The target was dUTPase from *Fructilactobacillus lindneri*, an enzyme that hydrolyzes dUTP and so helps keep uracil out of DNA; the chain used may be a single domain of it. Its sequence, numbered from the first residue shown, was as follows.

Target: MSAKTINLYRQIDAKKKNIWQDNKHINSILVALDIHLSDLAKISGLDVIGLGNVSQSSHQRKLDYYLLVLQDFLLLANLLNWSDTLEASDEFFDKLSALKKDDQTQIMTLYLSLKNMLLKGYYEKNKTYLKHAWKLFLKWGIVDLGFNTSEINDEFLNKIQEELNQALN

The site was mostly helical. Target residues I19, W20, L70, L74, L75, F156, L157, I160, L164 and L168 gave it a broad greasy surface, while D72, E87, E163, N78, N81, N153 and N165 supplied charged and polar groups around it. Target K17 and N18 lay in a loop beside W20. The binder was a 68-residue minibinder of three helices: helix 1 ran across much of the site, helix 2 lay against the F156 to L168 stretch, and helix 3 sat near W20 and N78.

Starting design: DDDDDDDDESYETAKKLKLAKYFLAVKFLAKNGASKKAVKKLAKKVIKVAKKHGFDDEEIKKFLKKFL

Structure prediction before any mutation:
Amino acid sequence: MSAKTINLYRQIDAKKKNIWQDNKHINSILVALDIHLSDLAKISGLDVIGLGNVSQSSHQRKLDYYLLVLQDFLLLANLLNWSDTLEASDEFFDKLSALKKDDQTQIMTLYLSLKNMLLKGYYEKNKTYLKHAWKLFLKWGIVDLGFNTSEINDEFLNKIQEELNQALN
Amino acid sequence: DDDDDDDDESYETAKKLKLAKYFLAVKFLAKNGASKKAVKKLAKKVIKVAKKHGFDDEEIKKFLKKFL
């Protein structure tokens, strides 16, 4: 009840200049991240029981949704002042490159763990959980969805250029 | 829960969130191997979009400090 409420009101004067330290905006980004994670799972074929649509979308469409989640992670971590949790060592990426794809059941477990870590990190105010969620997200994309890091970076660049060009027209 | 008059503030908030996402994308790309030329080009475009949405130079400078 507590330090979060006080921290919110301490940022009132920055409201017109910096709106991202308001807790209601953090919840909005969490909801967006949750929705986009669910969308990625759906188009990646994890909803095997759902409305009968188990076919996977194209590689490019999966990458598009992966990049939406990536953007949400970046904003969430920034708003929480936990941007350092989105770092991973070269050793971690080396470990990922040696892994083989998990089966569907294991990927479902990863997905549920990711969402659990996000919520625990936020409600327990423990950035270690966000760090774990980020690592699960990297593993899911690089190992299980088959994206390499240059592909992620190049397409992220292209998408942002596209959006900015459209916004300037 | 008497925030019925926040609709215009919510619209301005959405614009600021989208700009924040763009600036953070530029920061991520700079850190993850995009060329300095590509990063500068993107940053200039984000600034132009911010100006098109009515943000002045001081507001843009604060965005850059906060997100870059």

Every structure described here was computed, and the effect of each swap was inferred from how a structure prediction model judged the interface; nothing was measured. Each mutant was built on the reference, meaning the best design up to that point.

The first mutant carried A20->G/F28->A/V49->I. Its binding outlook was likely negative, and strongly so, and the reference was kept. In the reference, A20 and F28 on helix 1 met target W20 and a pocket of L70, L74, W134 and F156, respectively, while V49 on helix 2 touched L164, A167 and L168. The mutant could not be placed reliably on the target, so no new contacts can be read. Loss of the large F28 ring may have contributed, but the three swaps were not separated.

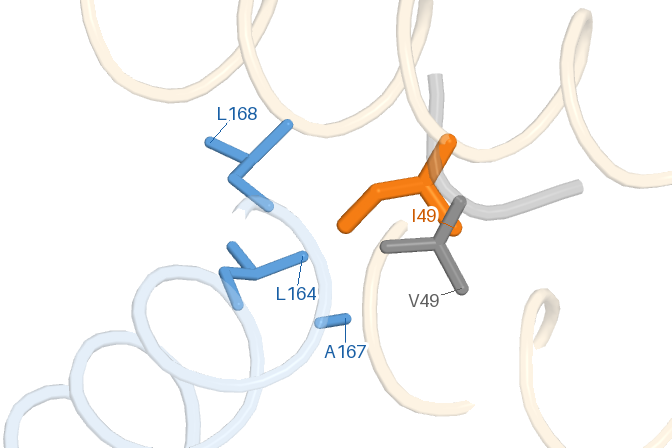
Close-up of V49->I with target residues L164, A167 and L168; the old side chain is gray, the new one orange and the target's residues blue. In every panel, a dashed line is a polar contact in that particular model; a bond that most other predictions lack is treated as absent in the text.

E9->A/K18->Q/F28->L came next. Against the reference, this mutant was predicted to lose heavily on affinity, and it was not carried forward. E9 and K18, both on helix 1, had no steady contact with the target, whereas F28 filled the pocket lined by target L70, L74, W134 and F156. The predicted placement was again unreliable. Leucine is greasy but lacks the flat aromatic ring, which may have mattered here, though the other two swaps cannot be excluded.

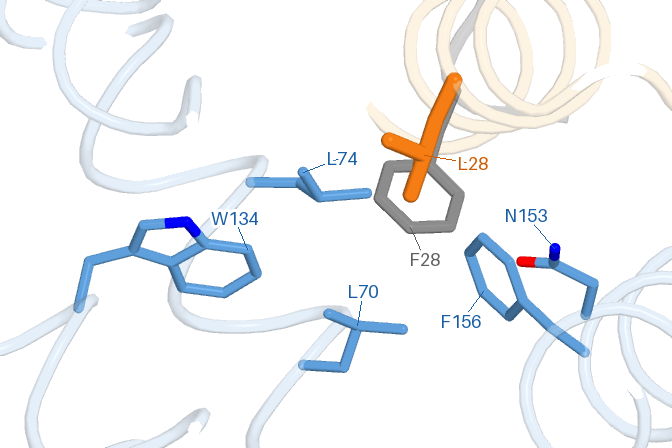
Close-up of F28->L with target residues L70, L74, W134, N153 and F156.

The T13->F/V46->M/F67->L mutant changed one residue on each helix. For binding to the target it was predicted to be harmful, by a plain margin, and the reference stood. F13 kept the contact with target H25 and added W20, and M46 stayed against L164 as V46 had. On helix 3, however, F67 had rested on W20 and N78, and L67 kept only a slight touch on N78. Y22 also lost its hydrogen bond to target E163. The weaker contact at position 67 is a reasonable suspect, but not an isolated one.

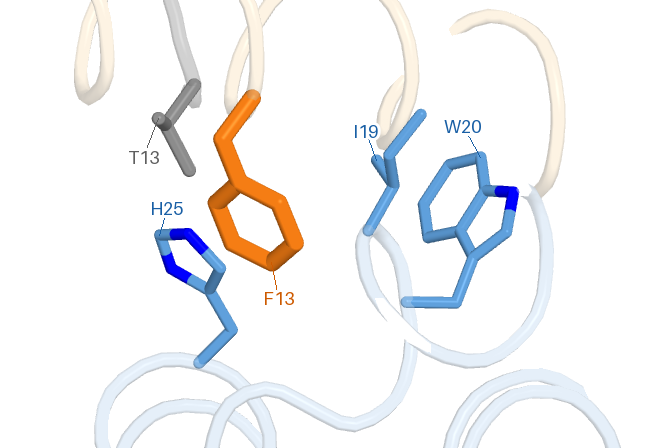
Close-up of T13->F with target residues I19, W20 and H25.

K16->Q/L17->V altered two neighbors on helix 1. Its binding outlook was likely positive, a plain gain, and this mutant became the reference. K16 had touched target I19; Q16 reached both I19 and W20. V17 made only light contact with I19, W20 and L75, less than L17 had made with W20 and L75. The whole pose shifted, and the backbone of K66 gained a hydrogen bond to target N78. Removing a positive charge near the target's lysine-rich K15 to K17 stretch may have eased repulsion, although the pair was tested only together.

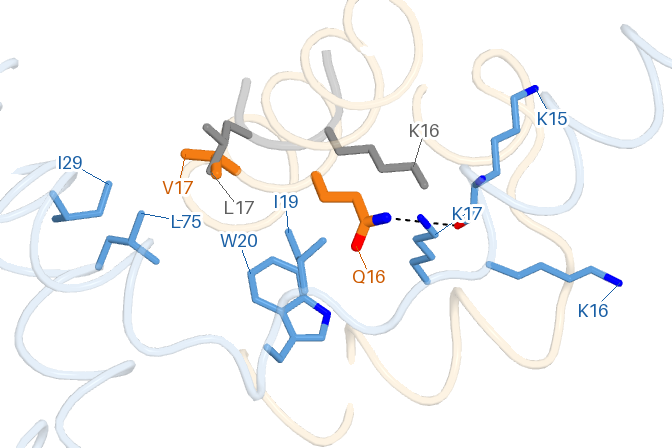
Close-up of K16->Q and L17->V with target residues K15, K16, K17, I19, W20, I29 and L75.

The following mutant combined A25->L/G54->Q/F67->Q. Against the reference, it was predicted to lose on affinity by a large margin and was dropped. A25 on helix 1 sat against target F156 and I160, F67 on helix 3 against W20 and N78, and G54 in a loop without steady contact. No trustworthy placement came out for the mutant. Leucine may have been too bulky for the space A25 occupied, and glutamine is a polar substitute for an aromatic ring; the result does not say which swap mattered more.

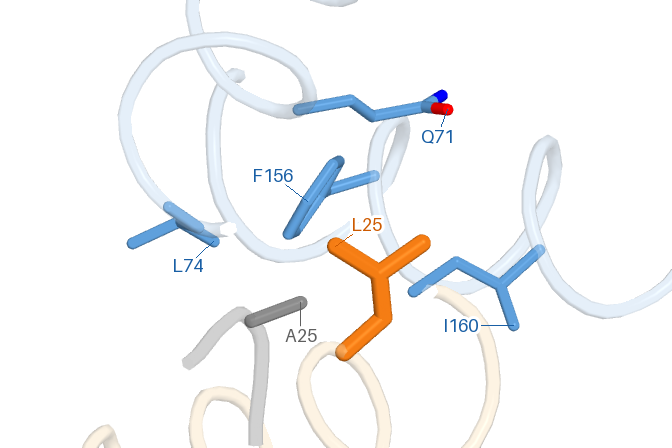
Close-up of A25->L with target residues Q71, L74, F156 and I160.

In K21->Y/V46->Y/F67->N, two positions became tyrosine and one asparagine. For binding to the target, the combination was predicted to be severely harmful, and the reference was retained. K21 on helix 1 had paired its charge with target D72 and lain against L75; V46 on helix 2 had touched L164; F67 had covered W20 and N78. The model offered no dependable pose for the mutant. Tyrosine cannot replace lysine's positive charge opposite D72, which may explain part of the loss.

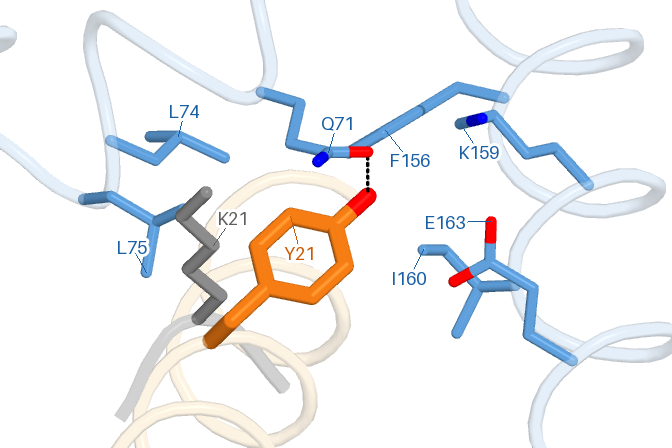
Close-up of K21->Y with target residues Q71, L74, L75, F156, K159, I160 and E163.

L29->F/K45->F placed two phenylalanines at the interface. The binding outlook was likely negative, with a large predicted drop, so the mutant was set aside. L29 on helix 1 had nestled among target N153, F156 and L157. K45 on helix 2 had lain along L164 and L168 and formed a hydrogen bond with N165. Again the mutant's position on the target was uncertain. The added bulk may have fitted poorly, but the contacts cannot show at which site.

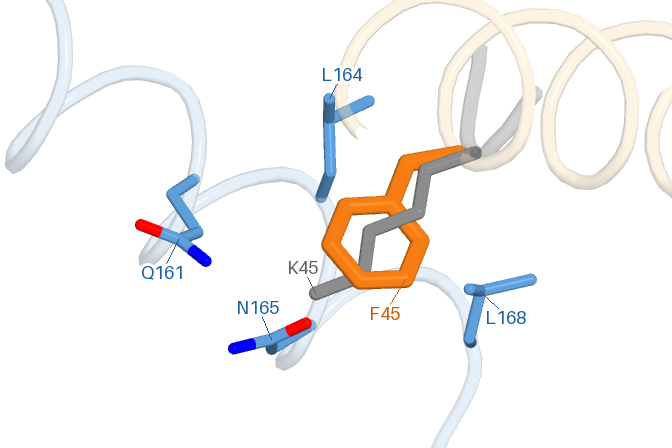
Close-up of K45->F, with the mutant laid onto the earlier design's pose, and target residues Q161, L164, N165 and L168.

D5->G/Q16->S/V46->F was then built. Against the reference, this mutant was predicted to lose heavily on affinity and went no further. D5, in the leading loop, had only grazed target R10, and G5 lost even that. S16 kept a faint contact with W20 and none with I19, while F46 met L164 less well than V46 had. The pose shifted: L42 gained I160 and L164, but K21 lost its salt bridge with D72 and Y22 its hydrogen bond to E163. Serine's short side chain may have been unable to span the gap that glutamine bridged.

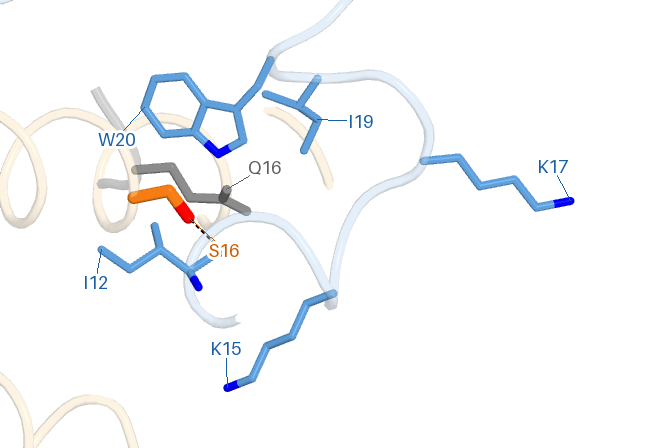
Close-up of Q16->S with target residues I12, K15, K17, I19 and W20.

K66->R was a single swap on helix 3. For binding to the target it was predicted to be beneficial, a plain improvement, and it was carried forward. K66 had made hydrogen bonds to target N78 through both its backbone and its side chain. R66 kept the backbone bond, and its side chain bonded to N78, including that residue's backbone, and to N81, while also resting on W20. A20 lost its contact with W20. Arginine's larger, flatter charged group, with more hydrogen-bonding capacity, probably suited this mixture of asparagines and an aromatic ring.

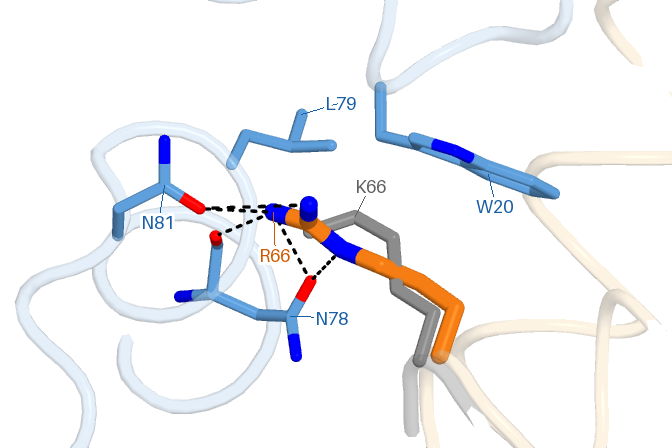
Close-up of K66->R with target residues W20, N78, L79 and N81.

Next came E9->S/L29->H/V46->I. Its binding outlook was likely negative, by a wide margin, and the reference was unchanged. S9 gained a slight touch on target N18, and I46 held the L164 contact. H29 kept L157 but lost N153 and F156. Elsewhere, R66 gained a salt bridge with D22, while Q16 and V17 moved off I19. Polar histidine is a poor match for a greasy pocket, a likely but unisolated reason for the loss.

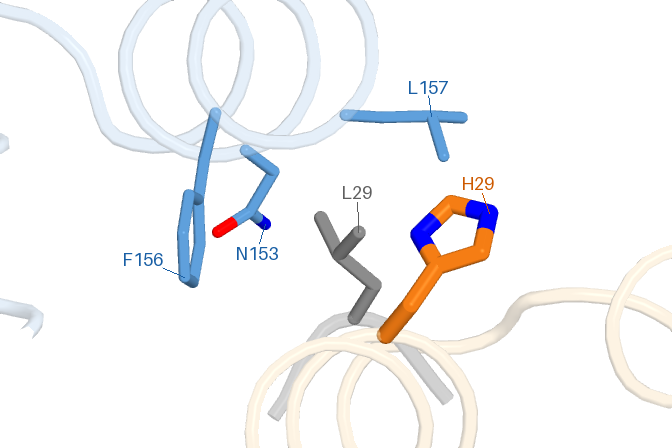
Close-up of L29->H with target residues N153, F156 and L157.

D8->P/K18->R/Y22->L changed three positions on helix 1. Against the reference, the mutant was predicted to win on affinity by a plain margin, and it replaced the reference. Neither D8 nor P8 had steady contact with the target. R18 formed a salt bridge with target E163, which K18 had not done. L22 stayed against I160 and L164 but gave up Y22's contact and hydrogen bond with E163. The new charge pair may have compensated for that loss, though the three swaps were never tested apart.

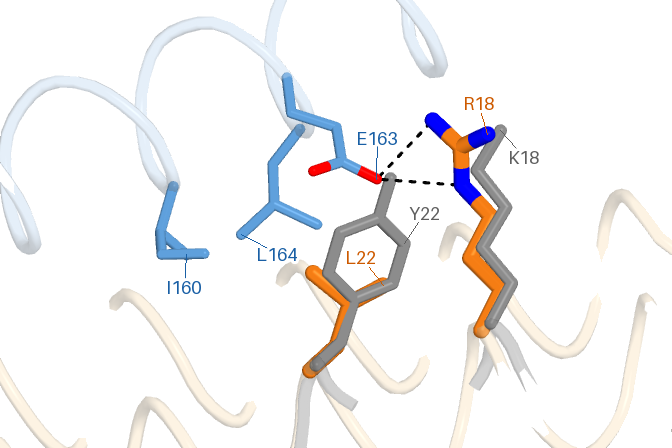
Close-up of Y22->L and K18->R with target residues I160, E163 and L164.

T13->W/F28->Y/A34->L enlarged three side chains. For binding to the target, the set was predicted to be inconsequential, and the reference was kept. W13 spread from target H25 onto I19, W20 and I29 and formed a hydrogen bond with S28. Y28 retained L70, L74 and F156 and added a hydrogen bond to N153, while L34, in a loop, reached L157. In exchange, Q16 lost its bond to the backbone of I19, and N32's backbone lost its bond to N153. Gains and losses may have roughly cancelled.

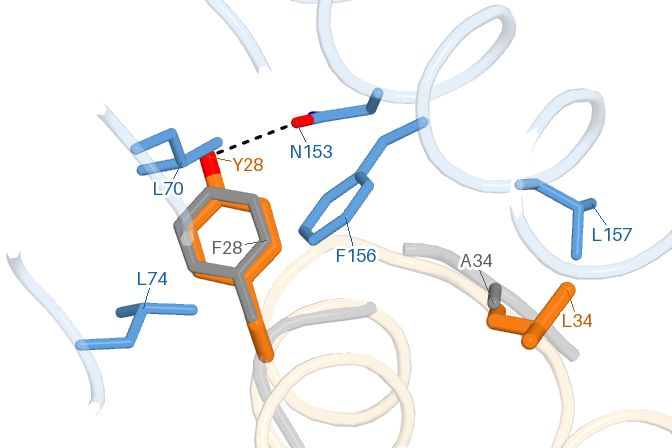
Close-up of F28->Y and A34->L with target residues L70, L74, N153, F156 and L157.

K45->L was tested alone. Its binding outlook was likely neutral, so it was not adopted. L45 remained against target L164 but lost L168 and the hydrogen bond to N165. On helix 1, Q16 and V17 moved from I19 toward W20. Leucine's greasy side chain suits L164, which may have offset the lost polar contact.

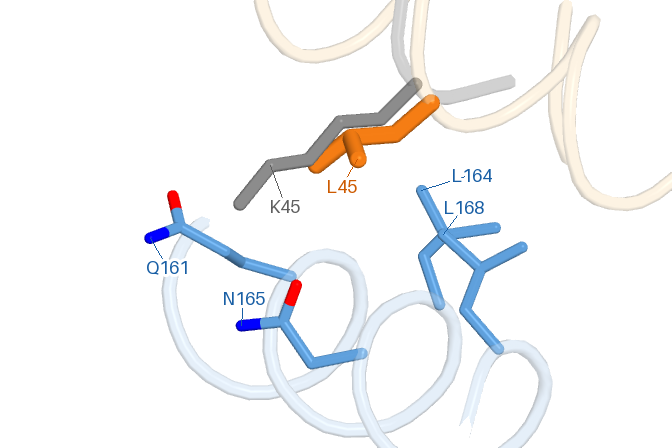
Close-up of K45->L with target residues Q161, L164, N165 and L168.

N32->Q, at the end of helix 1, was another single swap. Against the reference, the mutant was predicted to tie on affinity, and the reference stayed. N32 had bonded to target N153 through its backbone; Q32 did so through its side chain and also lay against that residue. One polar contact with N153 had in effect replaced another, consistent with the absence of change.

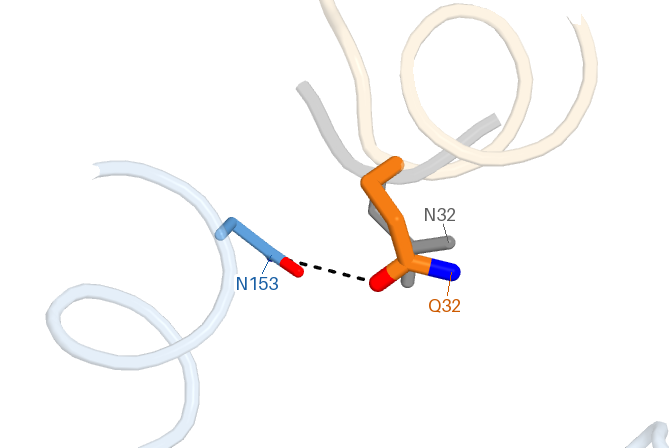
Close-up of N32->Q with target residue N153.

T13->W/A38->K paired a swap on helix 1 with one on helix 2. For binding to the target, it was predicted to make no real difference and was not carried forward. W13 again covered target I19, W20, H25 and I29 and bonded to S28, and K38 gained contact with L157. Q16 lost its bond to the backbone of I19, V17 left I19, and K62 left W20. The tryptophan may simply have taken over surface that other residues had been using.

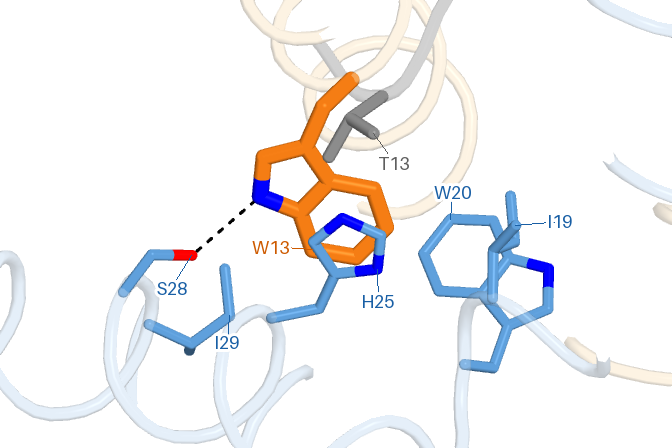
Close-up of T13->W with target residues I19, W20, H25, S28 and I29.

T13->W/F28->Y/K45->L brought together three swaps already seen in other mutants. The binding outlook was likely neutral, and the reference remained. W13 and Y28 made the same contacts as before, including the hydrogen bonds to target S28 and N153, and L45 kept only L164. Q16, V17 and K62 again lost contacts around I19 and W20. The contacts do not show why the additions brought no net gain.

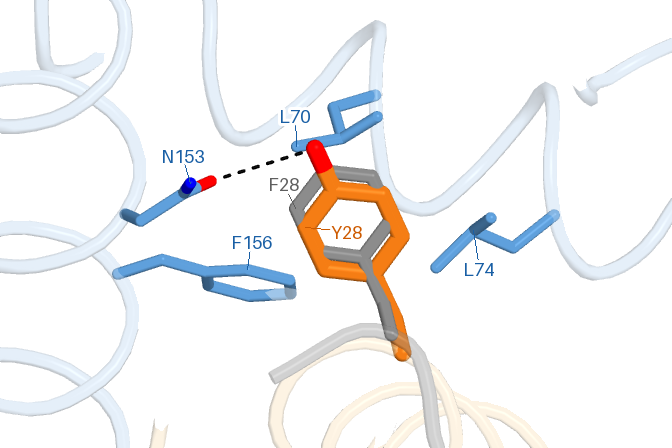
Close-up of F28->Y with target residues L70, L74, N153 and F156.

A25->G/F63->Y/R66->K touched helices 1 and 3. Against the reference, this mutant was predicted to lose on affinity by a large margin, and the reference was left in place. G25 only brushed target L74, F156 and I160. Y63 lost F63's contact with W20, and K66 kept a faint touch on W20 without R66's hydrogen bonds to N78 and N81. R18 also lost its salt bridge with E163. Reduced contact around W20 and N78 probably contributed, but the swaps came as a group.

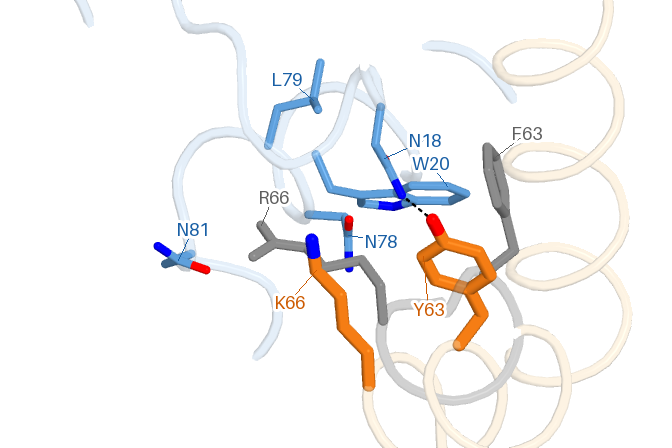
Close-up of R66->K and F63->Y with target residues N18, W20, N78, L79 and N81.

The best design overall was therefore the D8->P/K18->R/Y22->L mutant, which also carried K16->Q, L17->V and K66->R. It was predicted to bind far better than the starting design, with a confidently modeled interface.

Final design: DDDDDDDPESYETAKQVRLAKLFLAVKFLAKNGASKKAVKKLAKKVIKVAKKHGFDDEEIKKFLKRFL

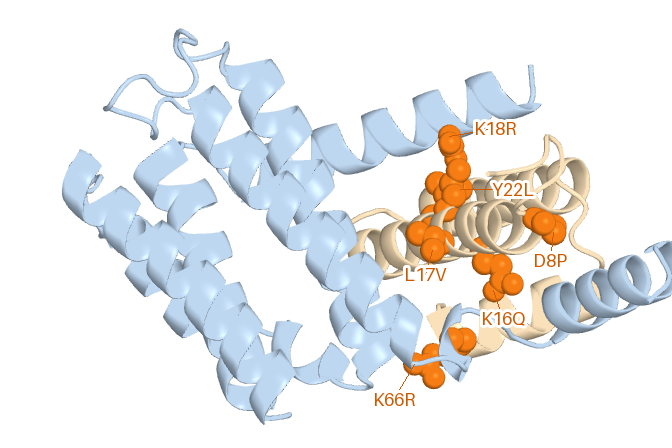
The whole final complex, with the target pale blue, the binder pale orange and the side chains that differ from the starting design shown as orange spheres.

Taken together, the predictions favored a binder that covered this target's greasy helical surface and placed charged or polar groups at a few defined points. The clearest single lesson came from position 66, where arginine outperformed lysine beside target W20, N78 and N81. Nearby, F63 and F67 lay on W20; every mutant that replaced either one fared worse, though always alongside other swaps. At position 28, an aromatic ring appeared to suit the pocket of L70, L74 and F156: tyrosine was tolerated in combinations, whereas alanine and leucine appeared only in mutants that failed. L29 was best left as leucine, and A25 as alanine, since larger and smaller replacements both appeared in poor mutants.

Charge mattered at the edges. K21 faced target D72 and R18 faced E163, so positive side chains were favored there, while an uncharged glutamine at position 16 seemed preferable near the target's own lysines. Some positions were forgiving: N32 accepted glutamine and K45 accepted leucine without predicted change, and tryptophan at position 13 added contacts but no predicted benefit. What the predictions advised against was stripping aromatic rings from around W20 or the F28 pocket, putting polar groups into the pocket at L29, and assuming that more contacts meant stronger binding.